Q: The target is a Rho-binding antiterminator from Cytophagales: MLTPFETKIHECLISKRYSKITYFNEYQEFHSVDALIKSIGNHEDSDTIILSTGDEIRLEKVISINGQYAENYKHIEDFTCDC

The starting minibinder is: SPEVDVDIEERGSIVTMTVTIRARGREYTIILEMLRRRYPGNPKNESYSMLSLNMGGARAAVRRYKREVAREMRRALRRRGLQPLAVLLAVLNQ

Modelled complex:
Amino acid sequence: MLTPFETKIHECLISKRYSKITYFNEYQEFHSVDALIKSIGNHEDSDTIILSTGDEIRLEKVISINGQYAENYKHIEDFTCDC
Amino acid sequence: SPEVDVDIEERGSIVTMTVTIRARGREYTIILEMLRRRYPGNPKNESYSMLSLNMGGARAAVRRYKREVAREMRRALRRRGLQPLAVLLAVLNQ
């Protein structure tokens, strides 16, 4: 069963449309990119996404896609609302 | 309610945010310094590295007034076209 965030990733992969993706890299630098998700990979038994930028990002380090937050980062979503 | 002021200074790629919280007769000053870089082939793509964070004893005040601090930081960052998420993550996760 896919989580809502995993469903979002698969939608982006199938649609082949650029998405606003935010993530932390392995050095804990924050990145905000407009990129395609090219494929889903695996690294050391963790799922990853491969971006059109050439970067491979572990799913647990992905913060948001088009404003939809990963479960690991839902606690922050409440403070980024424009309401 | 607290008075929260946010000042942002940009000097080249260095972004310095100073947050002042005044509440209940006390004043706290948070200083966050980040390196903002843009990707060479696509300037819409960017990264932020935290160079330093001095909470100035403000951790309890930030927890108490989290919504007000986040709101004022977000407003200040958006006025300058900066990514508020990077800063909000740095400050609010302390």

A: All structures and binding effects here come from computational prediction, not from laboratory measurement.

Q: The first round is E3R/S49A. Binder E3, in strand 1, has no stable target contact, while S49, in strand 4, hydrogen-bonds to target E29. What is the expected binding outcome?

A: Probably improved binding, and both mutations carry forward. R3 makes no lasting contact, and A49 rests against target E29. That hydrogen bond seems dispensable, perhaps because water can satisfy the glutamate, but neither mutation can be credited alone.

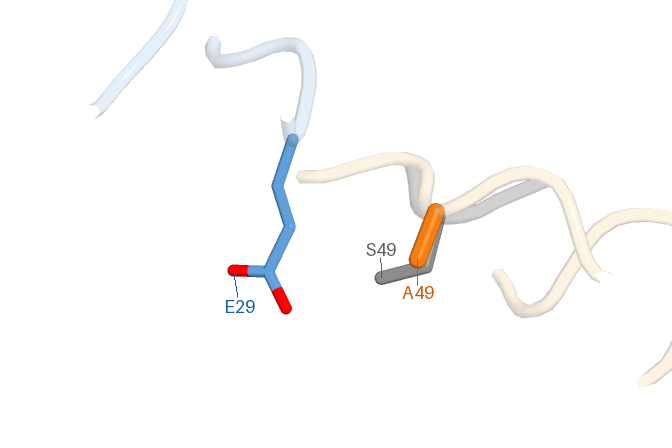
S49A beside target E29, with the old side chain gray, the new one orange and target residues blue. These views use one predicted model apiece and draw its polar contacts as dashes; a bond that most other predictions lack is treated as absent in the text.

Q: Next is S47N/K66F/L89Q. Binder S47 (strand 4) touches target H31, K66 (helix 1) touches target F79, and L89 (helix 2) meets target F24, F30 and I76. Should this combination be avoided?

A: Yes, predicted binding drops sharply. The model finds no reliable docking arrangement, so new contacts are unknown. A polar glutamine amid hydrophobic residues is a plausible culprit.

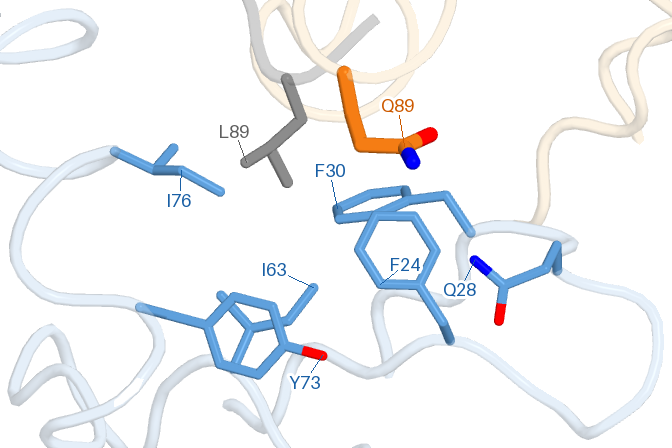
L89Q with target F24, F30 and I76.

Q: In E10Q/N54D/Q83N, binder E10 (strand 1) and N54 (strand 4) lack steady contacts, and loop residue Q83 touches target F30. Would this variant bind less well than the running best?

A: No, it is predicted to bind better and becomes the running best. The shorter N83 still touches target F30, and Q10 and D54 stay off the interface, so the contacts don't explain the gain.

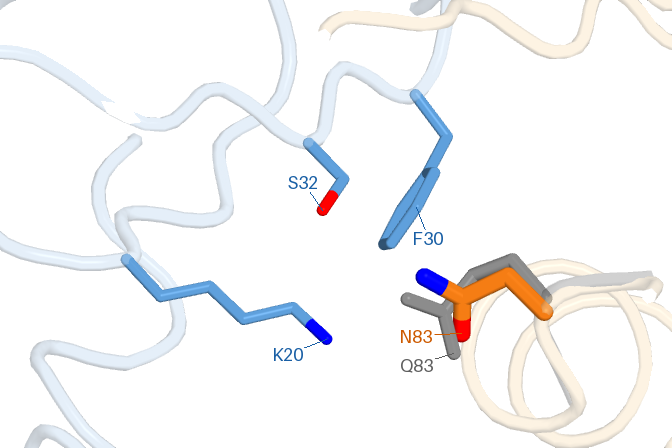
Q83N with target K20, F30 and S32.

Q: N42D changes a binder loop residue that has no regular target contact. What's the verdict?

A: Unfavorable: weaker predicted binding. D42 makes no contact either, but binder Y39 stops packing against target H31 and V33. The added negative charge may shift the loop or be repelled by nearby target D34.

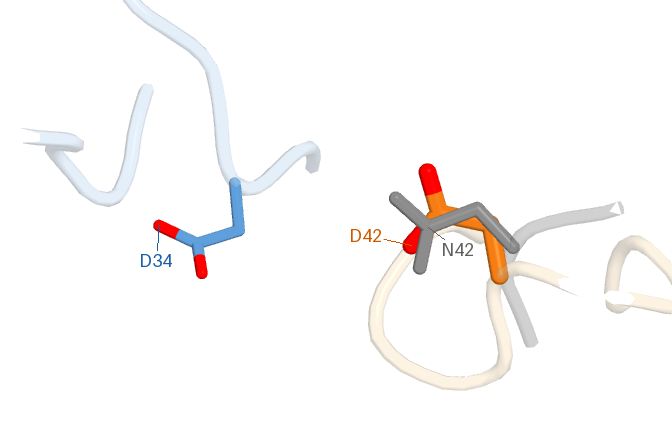
N42D near target D34.

Q: Now Y39S/L85Y/A86L. Binder loop residue Y39 hydrogen-bonds to target Y23 and H31 and leans on H31 and V33. In helix 2, L85 meets target T22, F30, Y69 and I76, and A86 touches target F30. Could this weaken the interaction?

A: Yes, it likely weakens it greatly. S39 loses its contacts, and L86 still touches target F30. Y85 gains hydrogen bonds to target S64 and Y69 but leaves I76, while binder L89 loses target F24 and Y73. The extra bulk may unseat helix 2, at a cost the hydrogen bonds don't repay.

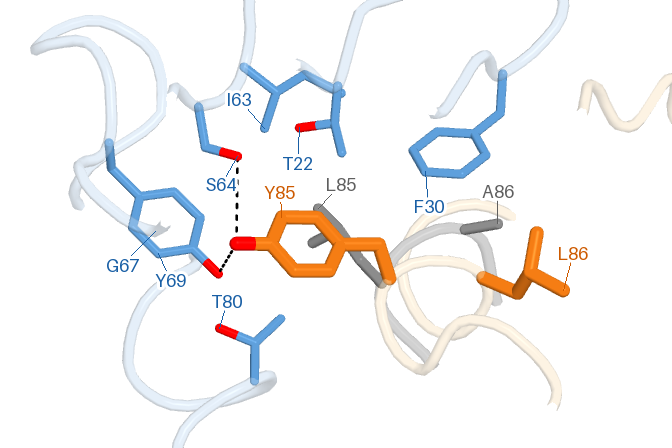
L85Y and A86L with target T22, F30, S64 and Y69.

Q: Take N45S/R74K. Binder loop residue N45 touches target V33 and hydrogen-bonds to the D34 backbone. R74, in helix 1, lies along target F79, T80 and C81, hydrogen-bonds to the F79 and C81 backbones, and forms a salt bridge with D82. Summarise the consequence.

A: Reduced binding is predicted. S45 preserves the asparagine's contacts, but K74 keeps only the bond to target F79. That points to position 74: arginine's broad guanidinium group can serve several partners more readily than lysine's single amine.

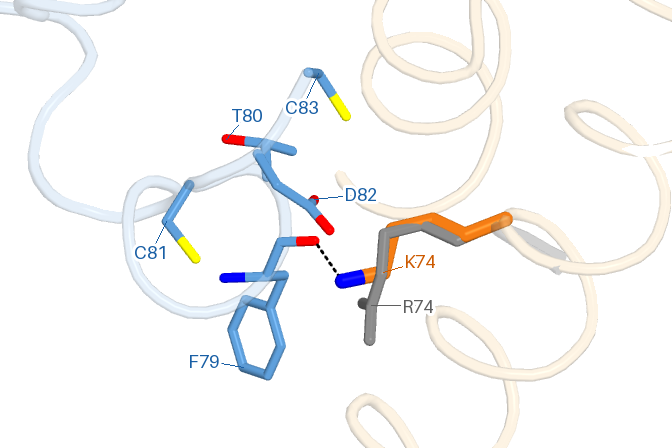
R74K with target F79, T80, C81 and D82.

Q: In Y48A/L85Y, binder Y48 (strand 4) pairs backbone to backbone with target F30 and packs against it, while L85 sits among target T22, F30, Y69 and I76. What outcome is expected?

A: Probably much diminished binding. A48 keeps both kinds of contact, though with far less side chain to bury. Y85 touches only target F30 and T80. Tyrosine may fit this hydrophobic site poorly, but the lost ring at 48 could also matter.

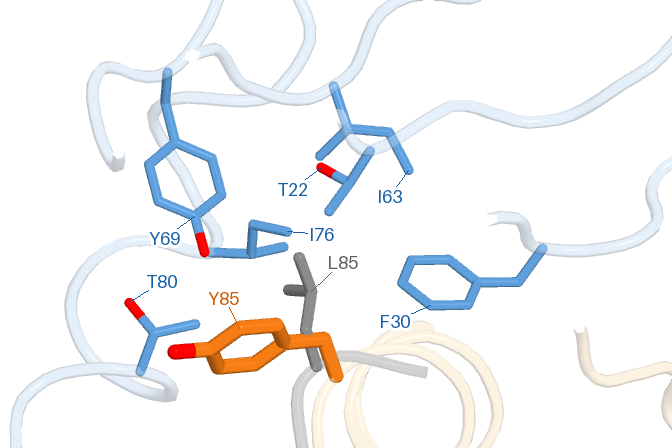
L85Y with target T22, F30, Y69, I76 and T80.

Q: Q10V/E33R/V87I alters binder strand 1, strand 3 and helix 2, at positions without steady target contacts. Should it be avoided?

A: Yes, modelled binding drops. The new residues stay off the target, yet binder R74 loses its packing on target F79, L89 loses target Y73, and N93 loses a hydrogen bond to target H75. The effect appears indirect, and its source is unclear.

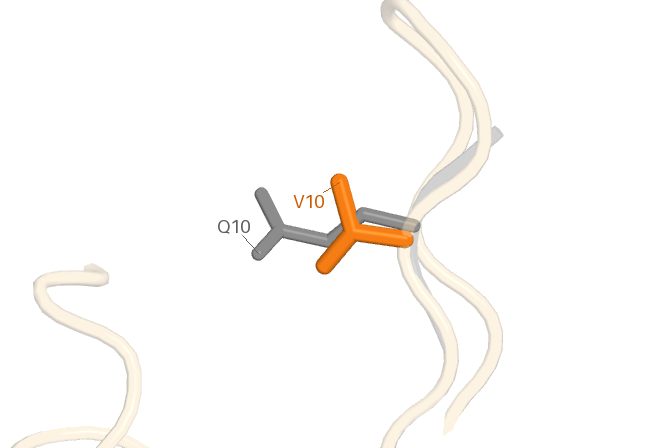
Q10V, with no target residue near enough to draw.

Q: Y39T/R74N/L85W replaces the binder's tyrosine at target H31, its arginine spanning target F79 to D82, and its leucine at target F30 and I76. Would it bind less well than the running best?

A: Yes, far less well in the prediction. T39 disengages. N74 reaches target F79 and T80 but loses C81 and the salt bridge, as suits a shorter, uncharged residue. W85 makes broad contact, including a hydrogen bond to target Y69, but may displace helix 2, since binder L89 and N93 lose partners.

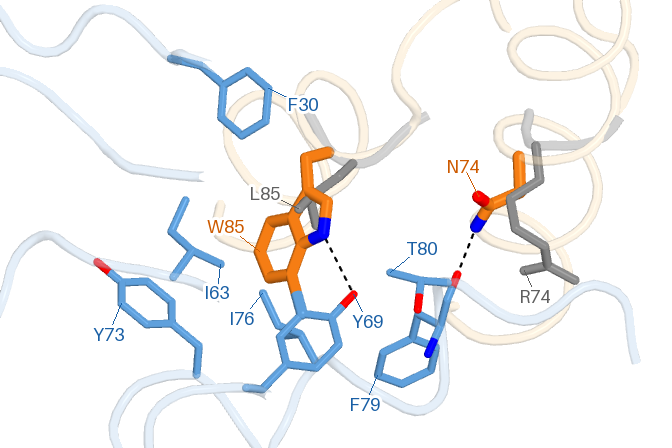
L85W and R74N with target F30, Y69, I76, F79 and T80.

Q: What's the verdict on K66W/R67S/A86Y? Binder K66 and R67, in helix 1, both rest on target F79, and A86 touches target F30.

A: Unfavorable: much weaker predicted binding. W66 stays on target F79, S67 loses it, and Y86 touches target F24 and F30. Binder L89 leaves target F30 and Y73, suggesting that the tyrosine crowds it, though the helix 1 mutations may contribute.

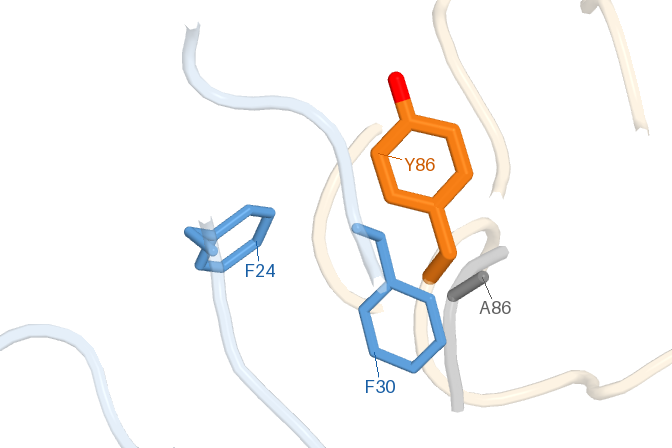
A86Y with target F24 and F30.

Q: Y39E replaces the binder loop tyrosine that contacts target Y23, H31 and V33. Could it weaken the interaction?

A: Unlikely; predicted binding stays similar, and the running best keeps Y39. E39 has no stable contact, so the tyrosine's interactions seem to add little. The losses with Y39S and Y39T therefore probably owe more to their companion mutations.

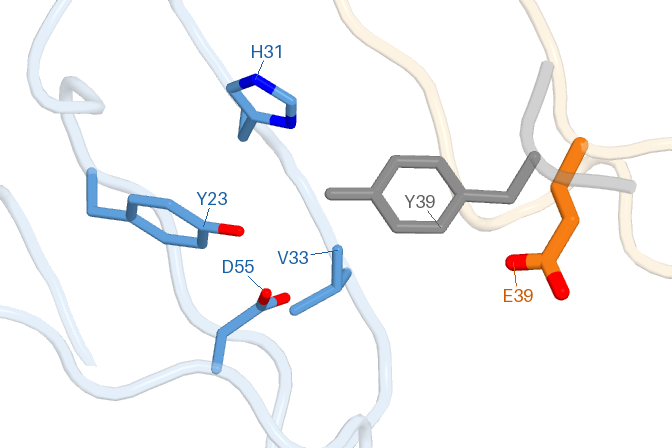
Y39E with target Y23, H31 and V33.

Q: Summarise the consequence of R74K/A86S/L89W. Binder R74 holds target F79 to D82, A86 touches target F30, and L89 now nestles among target F24, F30, I63, Y73 and I76.

A: Greatly reduced binding is expected. K74 keeps both backbone hydrogen bonds this time but again lacks the salt bridge. S86 still touches target F30, while W89 retains only target F24 and I76. Tryptophan may be too large to settle where leucine does.

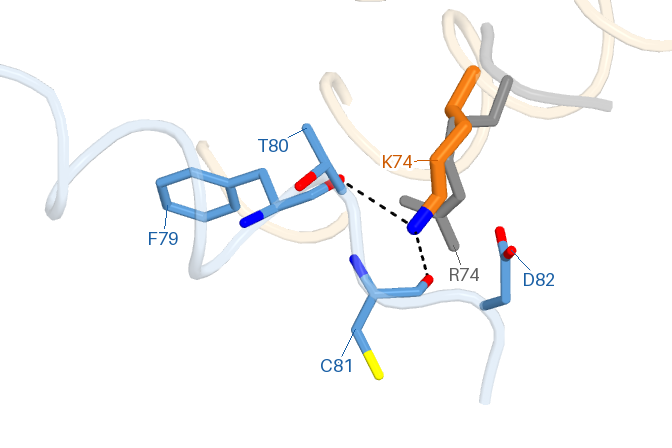
R74K with target F79, T80, C81 and D82.

Q: In N45S/Y48N/L92V, binder N45 contacts target V33 and D34, Y48 pairs with target F30, and L92 (helix 2) covers target I76 and F79. What outcome is expected?

A: Probably much diminished binding, with no trustworthy model of the complex. Since S45 kept its contacts earlier, suspicion falls on the others: asparagine is polar and favors strands less than tyrosine, and valine has less reach than leucine.

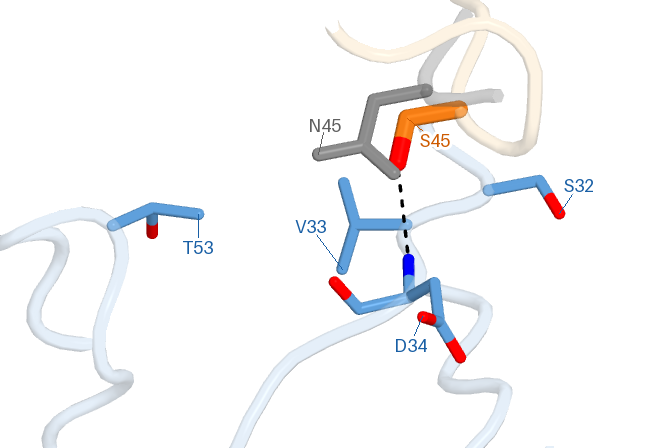
N45S with target S32, V33 and D34.

Q: Should N42E/R74H/N83S be avoided? Binder N42 has no steady contact, R74 engages target F79 to D82, and N83 touches target F30.

A: Yes, computed binding falls steeply. H74 touches only target T80, S83 just grazes target F30, and E42 makes no contact. Histidine, short and mostly neutral, probably cannot replace arginine's bonds. As with N42D, binder Y39 loses its packing, though Y39E suggests that alone costs little.

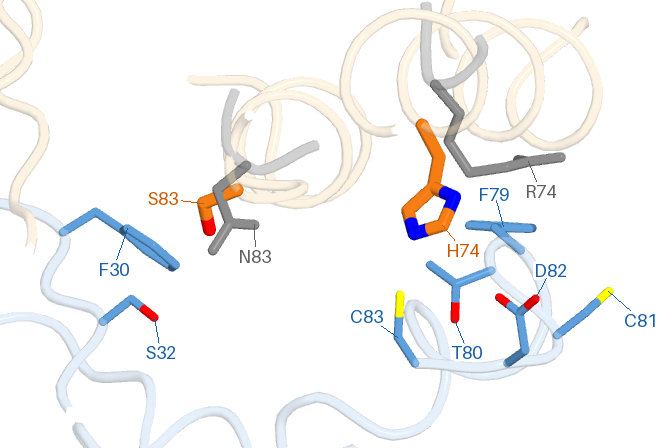
R74H and N83S with target F30, F79, T80 and D82.

Q: V87F changes a residue in binder helix 2 with no lasting target contact. Would it bind less well than the running best?

A: No, it is predicted to bind better and is carried forward. F87 doesn't engage the target either, so contacts offer no explanation. It might steady helix 2 within the binder, but that is conjecture.

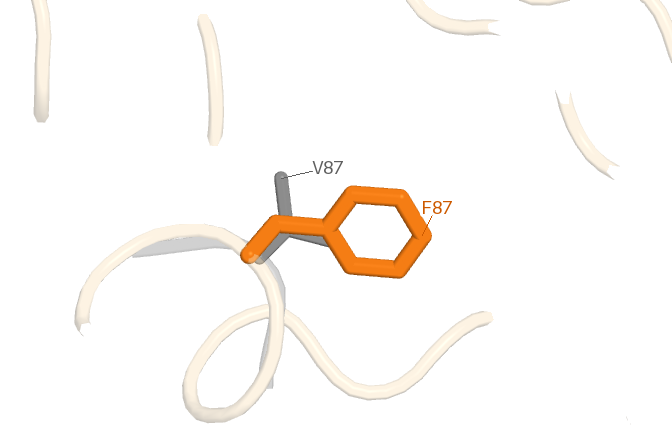
V87F, with no target residue near enough to draw.

Q: What's the verdict on L88E? Binder L88, in helix 2, lies against target I76 and T80.

A: Unfavorable: much weaker predicted binding. E88 leaves target I76 and only brushes F79 and T80, while binder R74 and Y39 lose packing too. This single mutation suggests the site needs a hydrophobic side chain, since burying a carboxylate is costly.

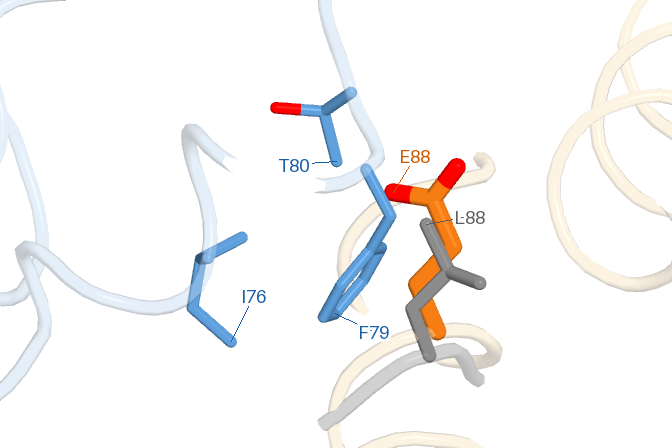
L88E with target I76, F79 and T80.

Q: Could R78A/L85S/N93V weaken the interaction? Binder R78 (helix 1) bonds to the target's T80 backbone and D82 side chain, L85 meets target T22, F30, Y69 and I76, and N93 (helix 2) hydrogen-bonds to target H75.

A: Yes, it likely weakens it greatly. A78 loses contact, and V93 merely skims target I76. S85 hydrogen-bonds to target Y69 but gives up T22 and I76, and binder R74 loses part of its hold. Lost charge pairing and lost hydrophobic packing may both contribute.

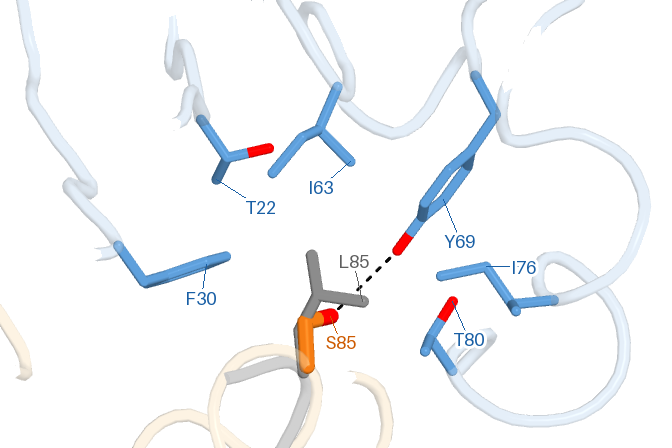
L85S with target T22, F30, Y69 and I76.

Q: Which design is best overall?

A: The one carrying E3R/E10Q/S49A/N54D/Q83N/V87F, which has a confidently modelled interface and is predicted to bind far better than the start: SPRVDVDIEQRGSIVTMTVTIRARGREYTIILEMLRRRYPGNPKNESYAMLSLDMGGARAAVRRYKREVAREMRRALRRRGLNPLAFLLAVLNQ

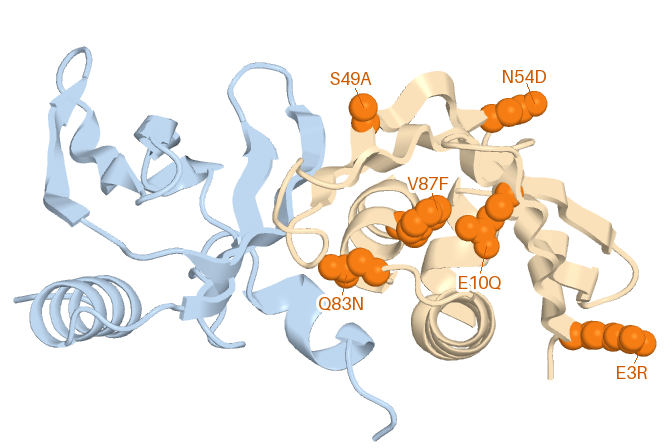
The final complex, with the target pale blue, the binder pale orange and side chains that differ from the start as orange spheres.

Q: What does this target want from a binder?

A: The predictions favor leucines at binder positions 85, 88, 89 and 92, covering the hydrophobic surface around target F24, F30, I76 and F79, with a small alanine at 86. They favor arginines at 74 and 78 for the target's F79 to C81 backbone and acidic D82. Binder E46 and Y48 pair backbone to backbone with target S32 and F30, and keeping the aromatic ring at 48 looks prudent.

They disfavor a negative charge at binder 42 or 88. Variants that replace R74, or put bulky or polar residues at 85, 86 or 89, all fare worse, though always alongside other mutations. Binder Y39 and the hydrogen bond from 49 appear dispensable, and the predicted gains come from edge or non-contact positions, with the core left intact.